# Designing a minibinder for the chaperone HdeA

The target is HdeA from Providencia, an acid stress chaperone.

Target sequence: MKKYFVIGAVITSLASMSAMAADKKDEAKPVAEWTCEEFLAIDDNFYPTAVGVGELLTKKDKVEDAVLDVDGIQTITPLVIDACKKDTKANFVEQVKKAKQ

The binder is a helical protein of 92 residues.

Starting binder sequence: SSKEEKLQKILESFKKEMIALFMEAIKRIMDAEDDKELEKLLKKYKKEFKKIEKELEAEVGEEDDEEVKKLKKTIKMLMALLQDLVNYRKEN

Co-folded model of the target and the binder:
Amino acid sequence: MKKYFVIGAVITSLASMSAMAADKKDEAKPVAEWTCEEFLAIDDNFYPTAVGVGELLTKKDKVEDAVLDVDGIQTITPLVIDACKKDTKANFVEQVKKAKQ
Amino acid sequence: SSKEEKLQKILESFKKEMIALFMEAIKRIMDAEDDKELEKLLKKYKKEFKKIEKELEAEVGEEDDEEVKKLKKTIKMLMALLQDLVNYRKEN
């Protein structure tokens, strides 16, 4: 279930990470800018992967606190999917934050 | 259908490869010690995912299957996720 440990990262607000728009030609935009529609457009097998990274990027904690919670991710993933289907124009990362609450 | 079964086997193989590659990339990005290593890893794994995208296109071409379209989109979104992880690491 747990595939890796996160070490060495010091938190910075995701709001302070500006979008790196330089490479948008062949790649999707930064995850902080994803709409729910864009999230829902990926292959279903990767929804937990996207939710997990999205959740990781919202953490402002020390690196030792940034461990992927596989069970928590699996619990919130259906909630994120359901919320995103109800409002496809919503921001994906905000739906991840809400599902954690 | 035999055609649909063959396509599903091809797609399952690509999904397994993509998952394994992405998990390896996360581990190495989170374990990296400096920005130079982070940029090297990002360049490496973007190249690997672009290679997978080309291989997928060669195997299935421009199939009008929704799962193929989703998987191609997923490759692009995985590369964007890696970029965001590297940016996160460089600022933390």

The site on HdeA combines nonpolar residues (Val31, Trp34, Phe46, Val53, Leu56, Leu57, Val63) with acidic ones (Asp43, Asp44, Glu64), and the binder meets it with helices 1 and 3. All structures and binding effects here are computer predictions, not measurements. Each step makes substitutions in the best binder so far, called the reference, and is compared with it.

## Step 1: M23F/E67T

Binder Met23, in helix 1, has no lasting contact, while Glu67, in helix 3, lies near the like-charged target Asp43. The variant's engagement with the target likely fades. Phe23 reaches target Phe5, and Thr67 only grazes Asp43. Removing a repulsion ought to help, so the contacts leave this loss unexplained.

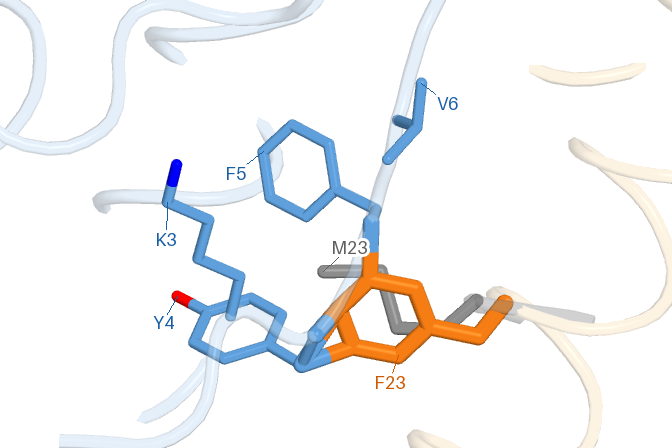
M23F near target Tyr4 and Phe5, with the old side chain gray, the new one orange and target residues blue. Here and below, any dashes link polar atoms that lie close in one sampled model; some don't hold up in repeat predictions, and the text doesn't count them.

## Step 2: K27R/T74L

Binder Lys27 makes no regular contact. Thr74 rests against target Ile42, Asp43 and Phe46 and hydrogen-bonds to the Asp43 backbone. The pair is predicted to weaken binding sharply, and no reliable complex emerges. Leucine's lack of a hydrogen-bonding side chain may be responsible, though neither substitution is tested alone.

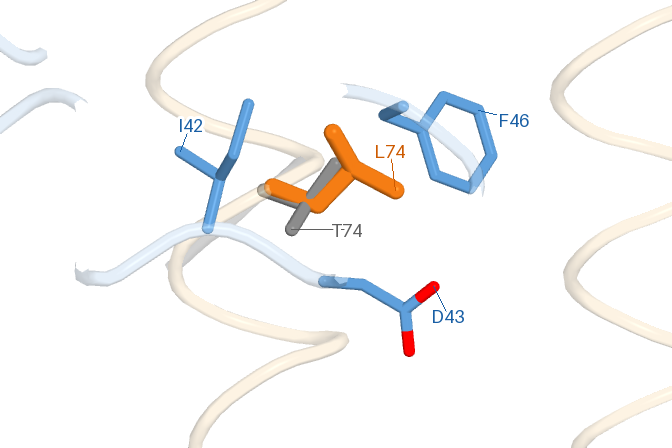
T74L overlaid on the earlier pose, with target Ile42, Asp43 and Phe46.

## Step 3: L85W

Binder Leu85, late in helix 3, just brushes target Leu57. The variant's affinity is estimated to be lower than the reference's. Trp85 reaches target Leu56 and Ala66, but the binder shifts: its Asp84 leaves target Pro30, and its Tyr88 stops leaning on Leu57. The indole is probably too bulky here.

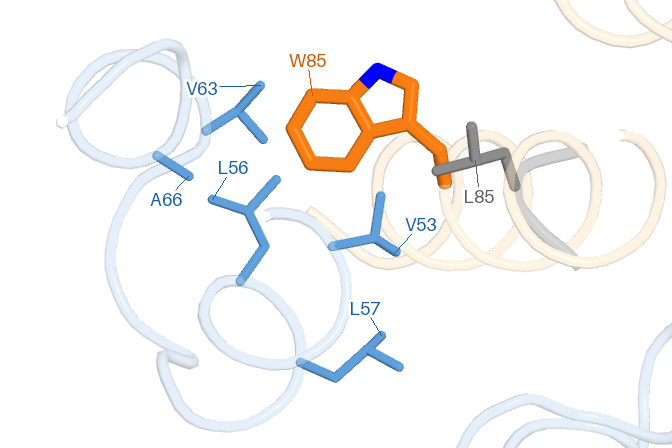
L85W among target Val53, Leu56, Leu57, Val63 and Ala66.

## Step 4: K15R/K70F

Binder Lys15 touches target Phe46 and forms a salt bridge with Asp43. Lys70 touches Asp43 and pairs with Asp44. Engagement likely fades steeply, leaving no trustworthy pose. Phenylalanine cannot pair with an acid, a plausible cause, although Arg15 may contribute.

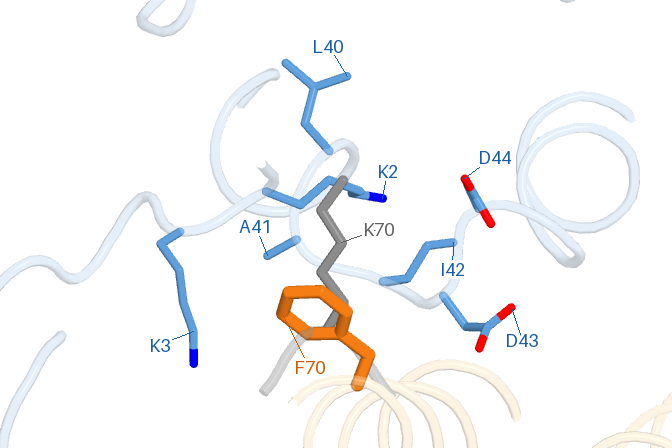
K70F beside target Ile42, Asp43 and Asp44.

## Step 5: Y88K

Binder Tyr88, near the end of helix 3, lies against target Leu57 and hydrogen-bonds to the Lys59 backbone. The substitution is predicted to strengthen binding, and the variant replaces the starting design as the reference.

Lys88 keeps both interactions and adds target Val63. Binder Asp84 now meets target Leu57, and binder Arg89 forms a salt bridge with target Glu64. A slender, flexible chain may let this end of the helix settle closer than a ring does.

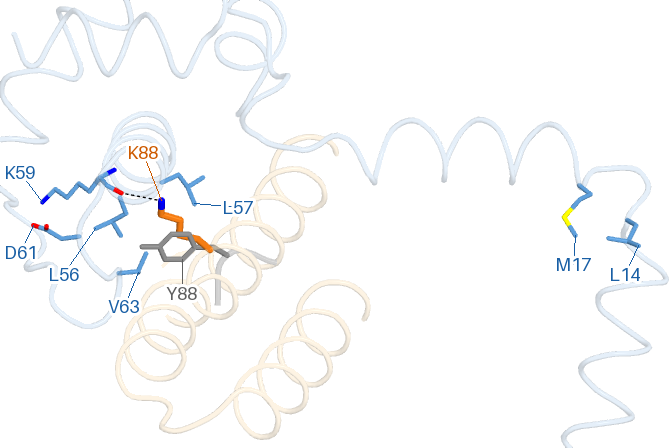
Y88K with target Leu57, Lys59 and Val63.

## Step 6: L71N/T74N

Binder Leu71 touches target Asp43, while Thr74 bonds to that residue's backbone and contacts Phe46. Estimated affinity is close to that of the reference, which stays. Asn71 loses contact, but Asn74 hydrogen-bonds to Asp43 and retains Phe46. The pose shifts and binder Lys70 loses its salt bridge, while helix 1 picks up contacts that may compensate.

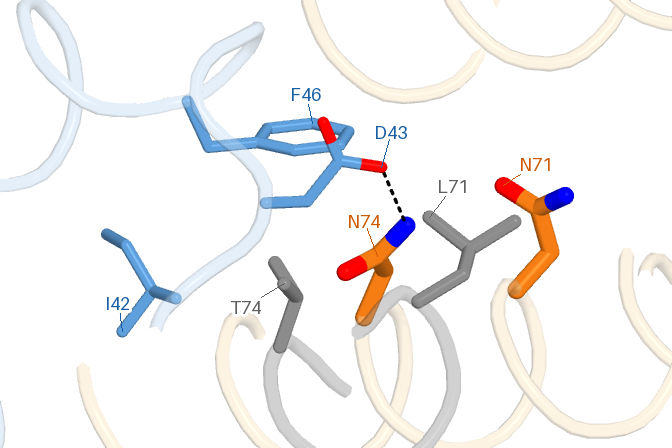
L71N/T74N near target Ile42, Asp43 and Phe46.

## Step 7: A80Q/L85M

In helix 3, Ala80 skims target Lys29, Val31 and Trp34, and Leu85 sits against target Leu56 and Val63. Engagement likely remains steady. Gln80 lies along target Ala28 to Pro30 and Met85 adds Val53, while binder Leu81 loses target Ala50. Pliable methionine seems to fit where tryptophan does not, but the pair is not kept.

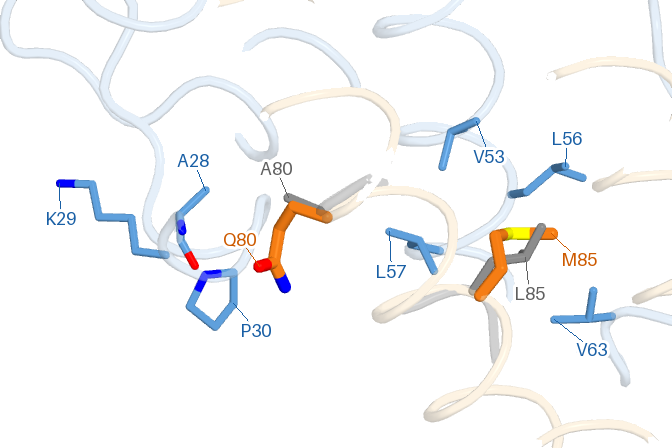
A80Q/L85M with target Ala28, Lys29, Pro30, Val53 and Leu56.

## Step 8: I19R/R89Q

Binder Ile19 contacts target Phe46, and Arg89 touches target Val63 and pairs with Glu64. The substitutions leave predicted binding as is. Arg19 still meets Phe46, whereas Gln89 hardly reaches either partner. The Glu64 salt bridge therefore looks dispensable, unless Arg19 offsets its loss.

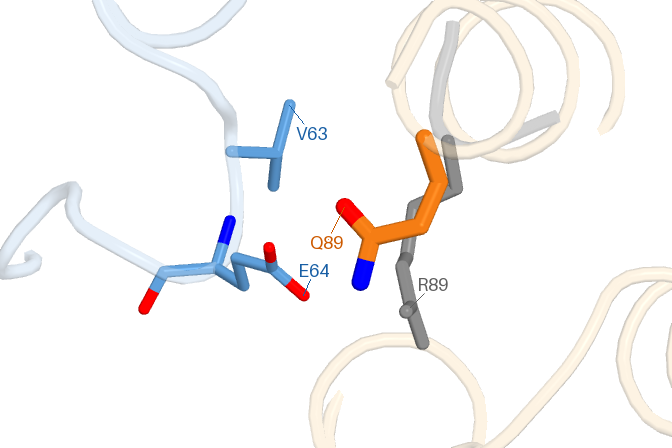
R89Q beside target Val63 and Glu64.

## Step 9: L71Y

Binder Leu71 rests on target Asp43. The variant's estimated affinity falls below the reference's. Tyr71 keeps that contact, but binder Lys15 loses its salt bridge with Asp43 and meets target Asn45 instead. The ring probably crowds the lysine out, whereas the salt bridge survives the smaller Asn71 of step 6.

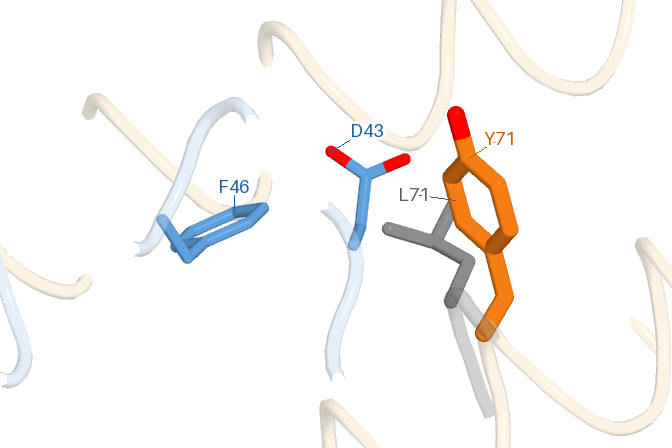
L71Y near target Asp43 and Phe46.

## Step 10: I19M/D84S

Binder Ile19 lies on target Phe46. Asp84 contacts target Pro30, Val31 and Leu57 and hydrogen-bonds to the Val31 backbone. Engagement likely intensifies, and this variant becomes the reference.

Met19 retains Phe46, and Ser84 gives up only Pro30. Binder Thr74 also closes on target Asp43. Serine may supply the hydrogen bond without holding a charge against nonpolar residues, but either substitution could account for the gain.

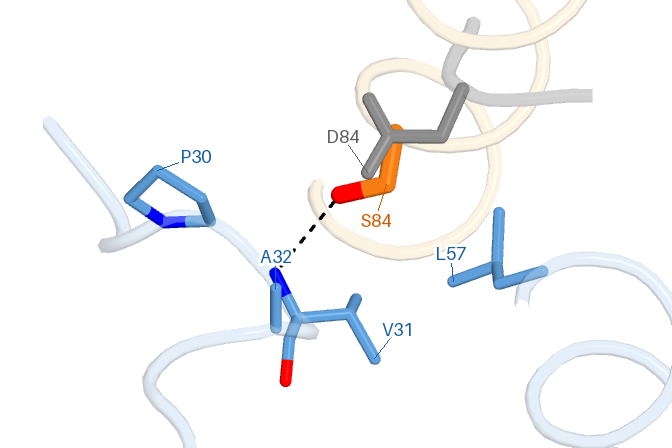
D84S with target Pro30, Val31 and Leu57.

## Step 11: M77A/L81M

Midway along helix 3, Met77 touches target Trp34, Glu38 and Ile42, and Leu81 nestles among target Val31, Trp34, Ala50 and Val53. The pair strengthens binding in the prediction and is carried forward.

Ala77 keeps only Trp34, while Met81 keeps all of leucine's partners. Binder Leu85 gains target Val53 and Lys88 gains target Leu56, although Thr74 loses target Ile42. Less bulk at 77 and more flexibility at 81 may together seat the helix better.

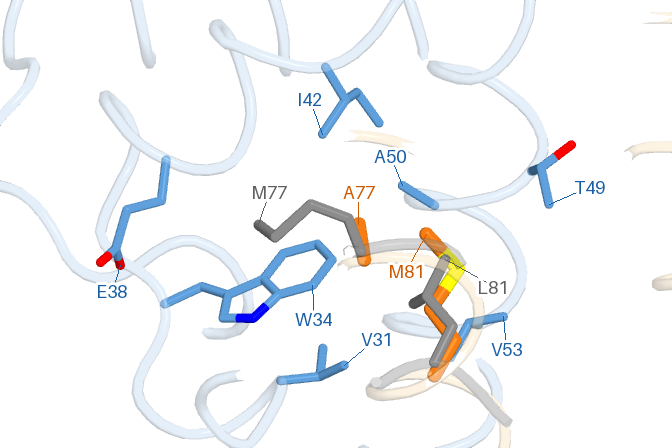
M77A/L81M among target Val31, Trp34, Ile42, Ala50 and Val53.

## Step 12: K70R/Q83E

Binder Lys70 lies along target Ala41 to Asp43, bonds to the Ile42 backbone and pairs with Asp44. Gln83 has no stable partner. Affinity is estimated to be near the reference's. Arg70 preserves the salt bridge and adds hydrogen bonds to target Tyr47 and the Leu40 backbone, with no evident benefit. Glu83 stays unengaged.

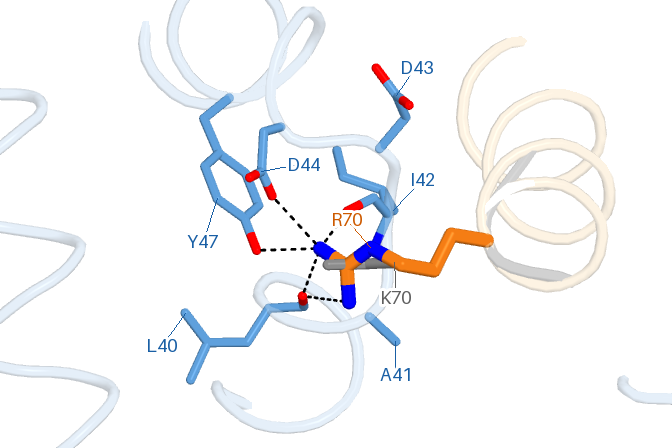
K70R with target Leu40, Ile42, Asp44 and Tyr47, the old binder overlaid on the new pose.

## Step 13: K73R/L78K

Binder Lys73 grazes target Ala41, and Leu78 lies against target Phe46. Engagement likely weakens. Arg73 bonds to the Ala41 backbone, and Lys78 keeps Phe46 while bonding to target Thr49. Binder Lys70 no longer rests on target Ile42. Burying a charge beside Phe46 may cost more than the new bonds repay, though Arg73 could share the blame.

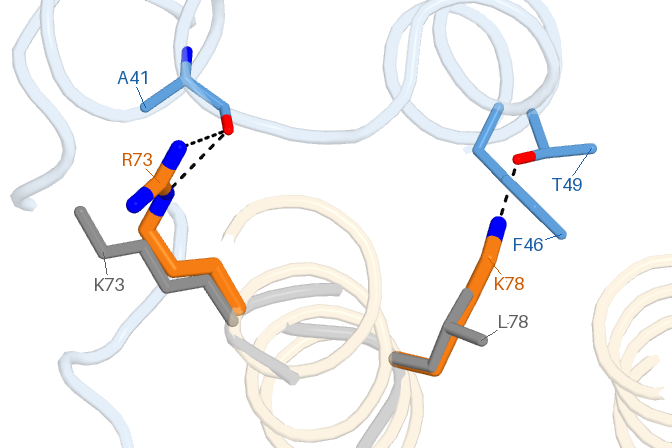
K73R/L78K with target Ala41, Phe46 and Thr49, the old binder overlaid on the new pose.

## Step 14: K70R

Binder Lys70, the partner of target Asp44, now changes alone. Predicted binding is essentially unchanged. Arginine makes the same extra hydrogen bonds as in step 12, suggesting that either positive side chain serves.

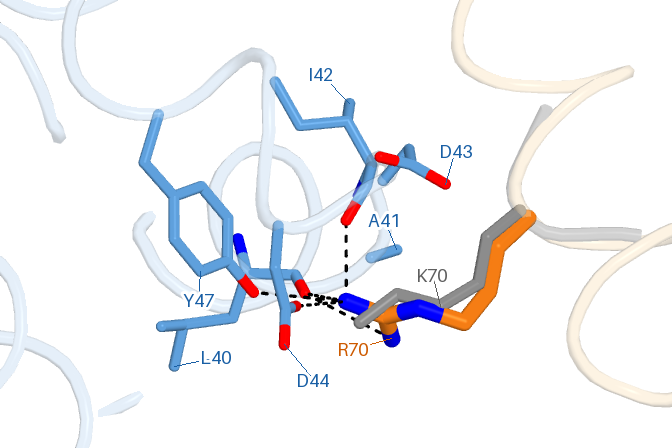
K70R with target Leu40, Ile42, Asp44 and Tyr47.

## Step 15: A80E/N87E

Binder Ala80 lightly touches target Ala28, Lys29, Val31 and Trp34, while Asn87 has no persistent contact. Estimated affinity stays close to the reference's. Glu80 lies against Ala28 and Lys29 and hydrogen-bonds to Trp34, Glu87 finds no partner, and binder Met30 loses target Glu64. As in step 7, position 80 appears to accept a longer polar chain without profit.

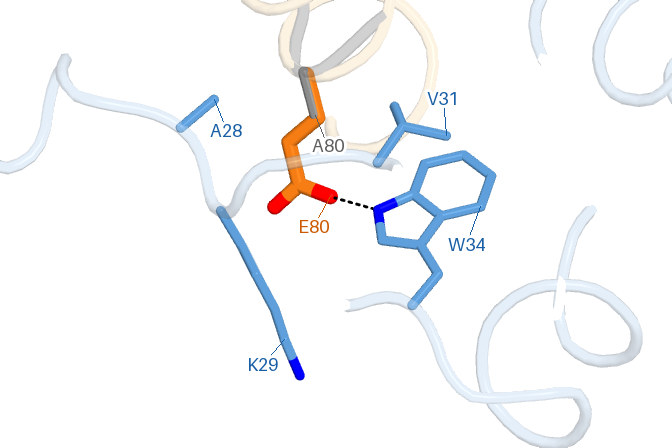
A80E near target Ala28, Lys29 and Trp34.

## Step 16: E62G/K73I

Binder Glu62 sits in a loop with no settled contact, and Lys73 skims target Ala41. Engagement likely holds steady. Gly62 remains unengaged, while Ile73 rests on target Ala41 and Ile42. Binder Lys88 trades target Leu56 for a bond to the Leu57 backbone, and Met30 loses target Glu64. These changes may cancel.

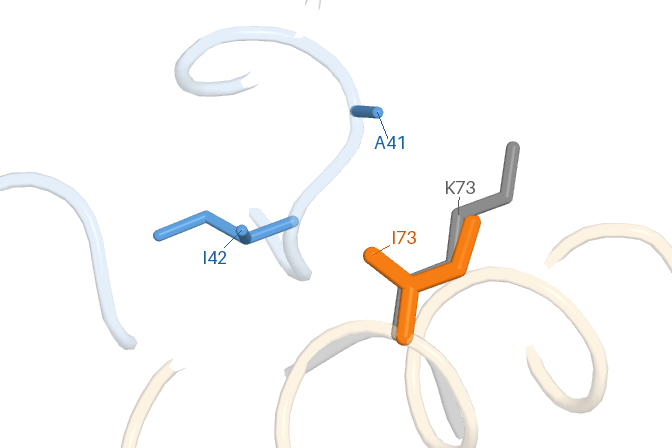
K73I beside target Ala41 and Ile42.

## Step 17: D34S

Binder Asp34 is a loop residue with no consistent target contact. The substitution is expected to leave binding much as it is. The pose shifts, but Ser34 also lies clear of the target, which probably explains the lack of effect.

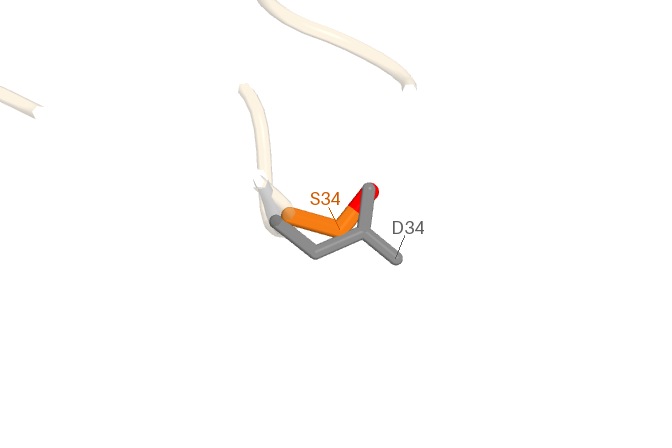
D34S with the old binder overlaid on the new pose and no target residue close enough to draw.

## The resulting design

The best design comes from step 11 and carries I19M/M77A/L81M/D84S/Y88K. It is predicted to bind far better than the starting design, with a confidently modelled interface.

Final binder sequence: SSKEEKLQKILESFKKEMMALFMEAIKRIMDAEDDKELEKLLKKYKKEFKKIEKELEAEVGEEDDEEVKKLKKTIKALMAMLQSLVNKRKEN

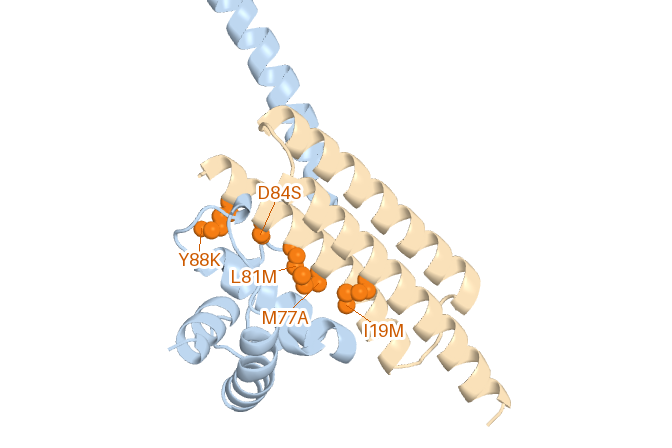
The final complex, with the target pale blue, the binder pale orange and side chains that differ from the start as orange spheres.

## What HdeA wants from a binder

At the acidic patch, the predictions favor positive side chains at binder positions 15 and 70, facing target Asp43 and Asp44, and a small hydrogen-bonding residue at 74. Target Phe46 is covered by nonpolar binder Met18, Met19 and Leu78, with binder Phe22 on nearby Thr49 and Val53.

Along helix 3, they favor alanine at 77 together with methionine at 81, against target Trp34 and its nonpolar neighbors. Leucine or methionine suits position 85. Serine at 84, introduced with Met19, and lysine at 88 bond to the target backbone at Val31 and Lys59. Only Y88K shows its predicted benefit in isolation.

The predictions argue against large rings at binder positions 71 and 85. Less certainly, since each comes with a second substitution, they disfavor phenylalanine at 23 and 70, leucine at 74 and lysine at 78. Added contacts at 70, 73 and 80 bring no predicted gain, so judge a substitution by its effect on the whole interface.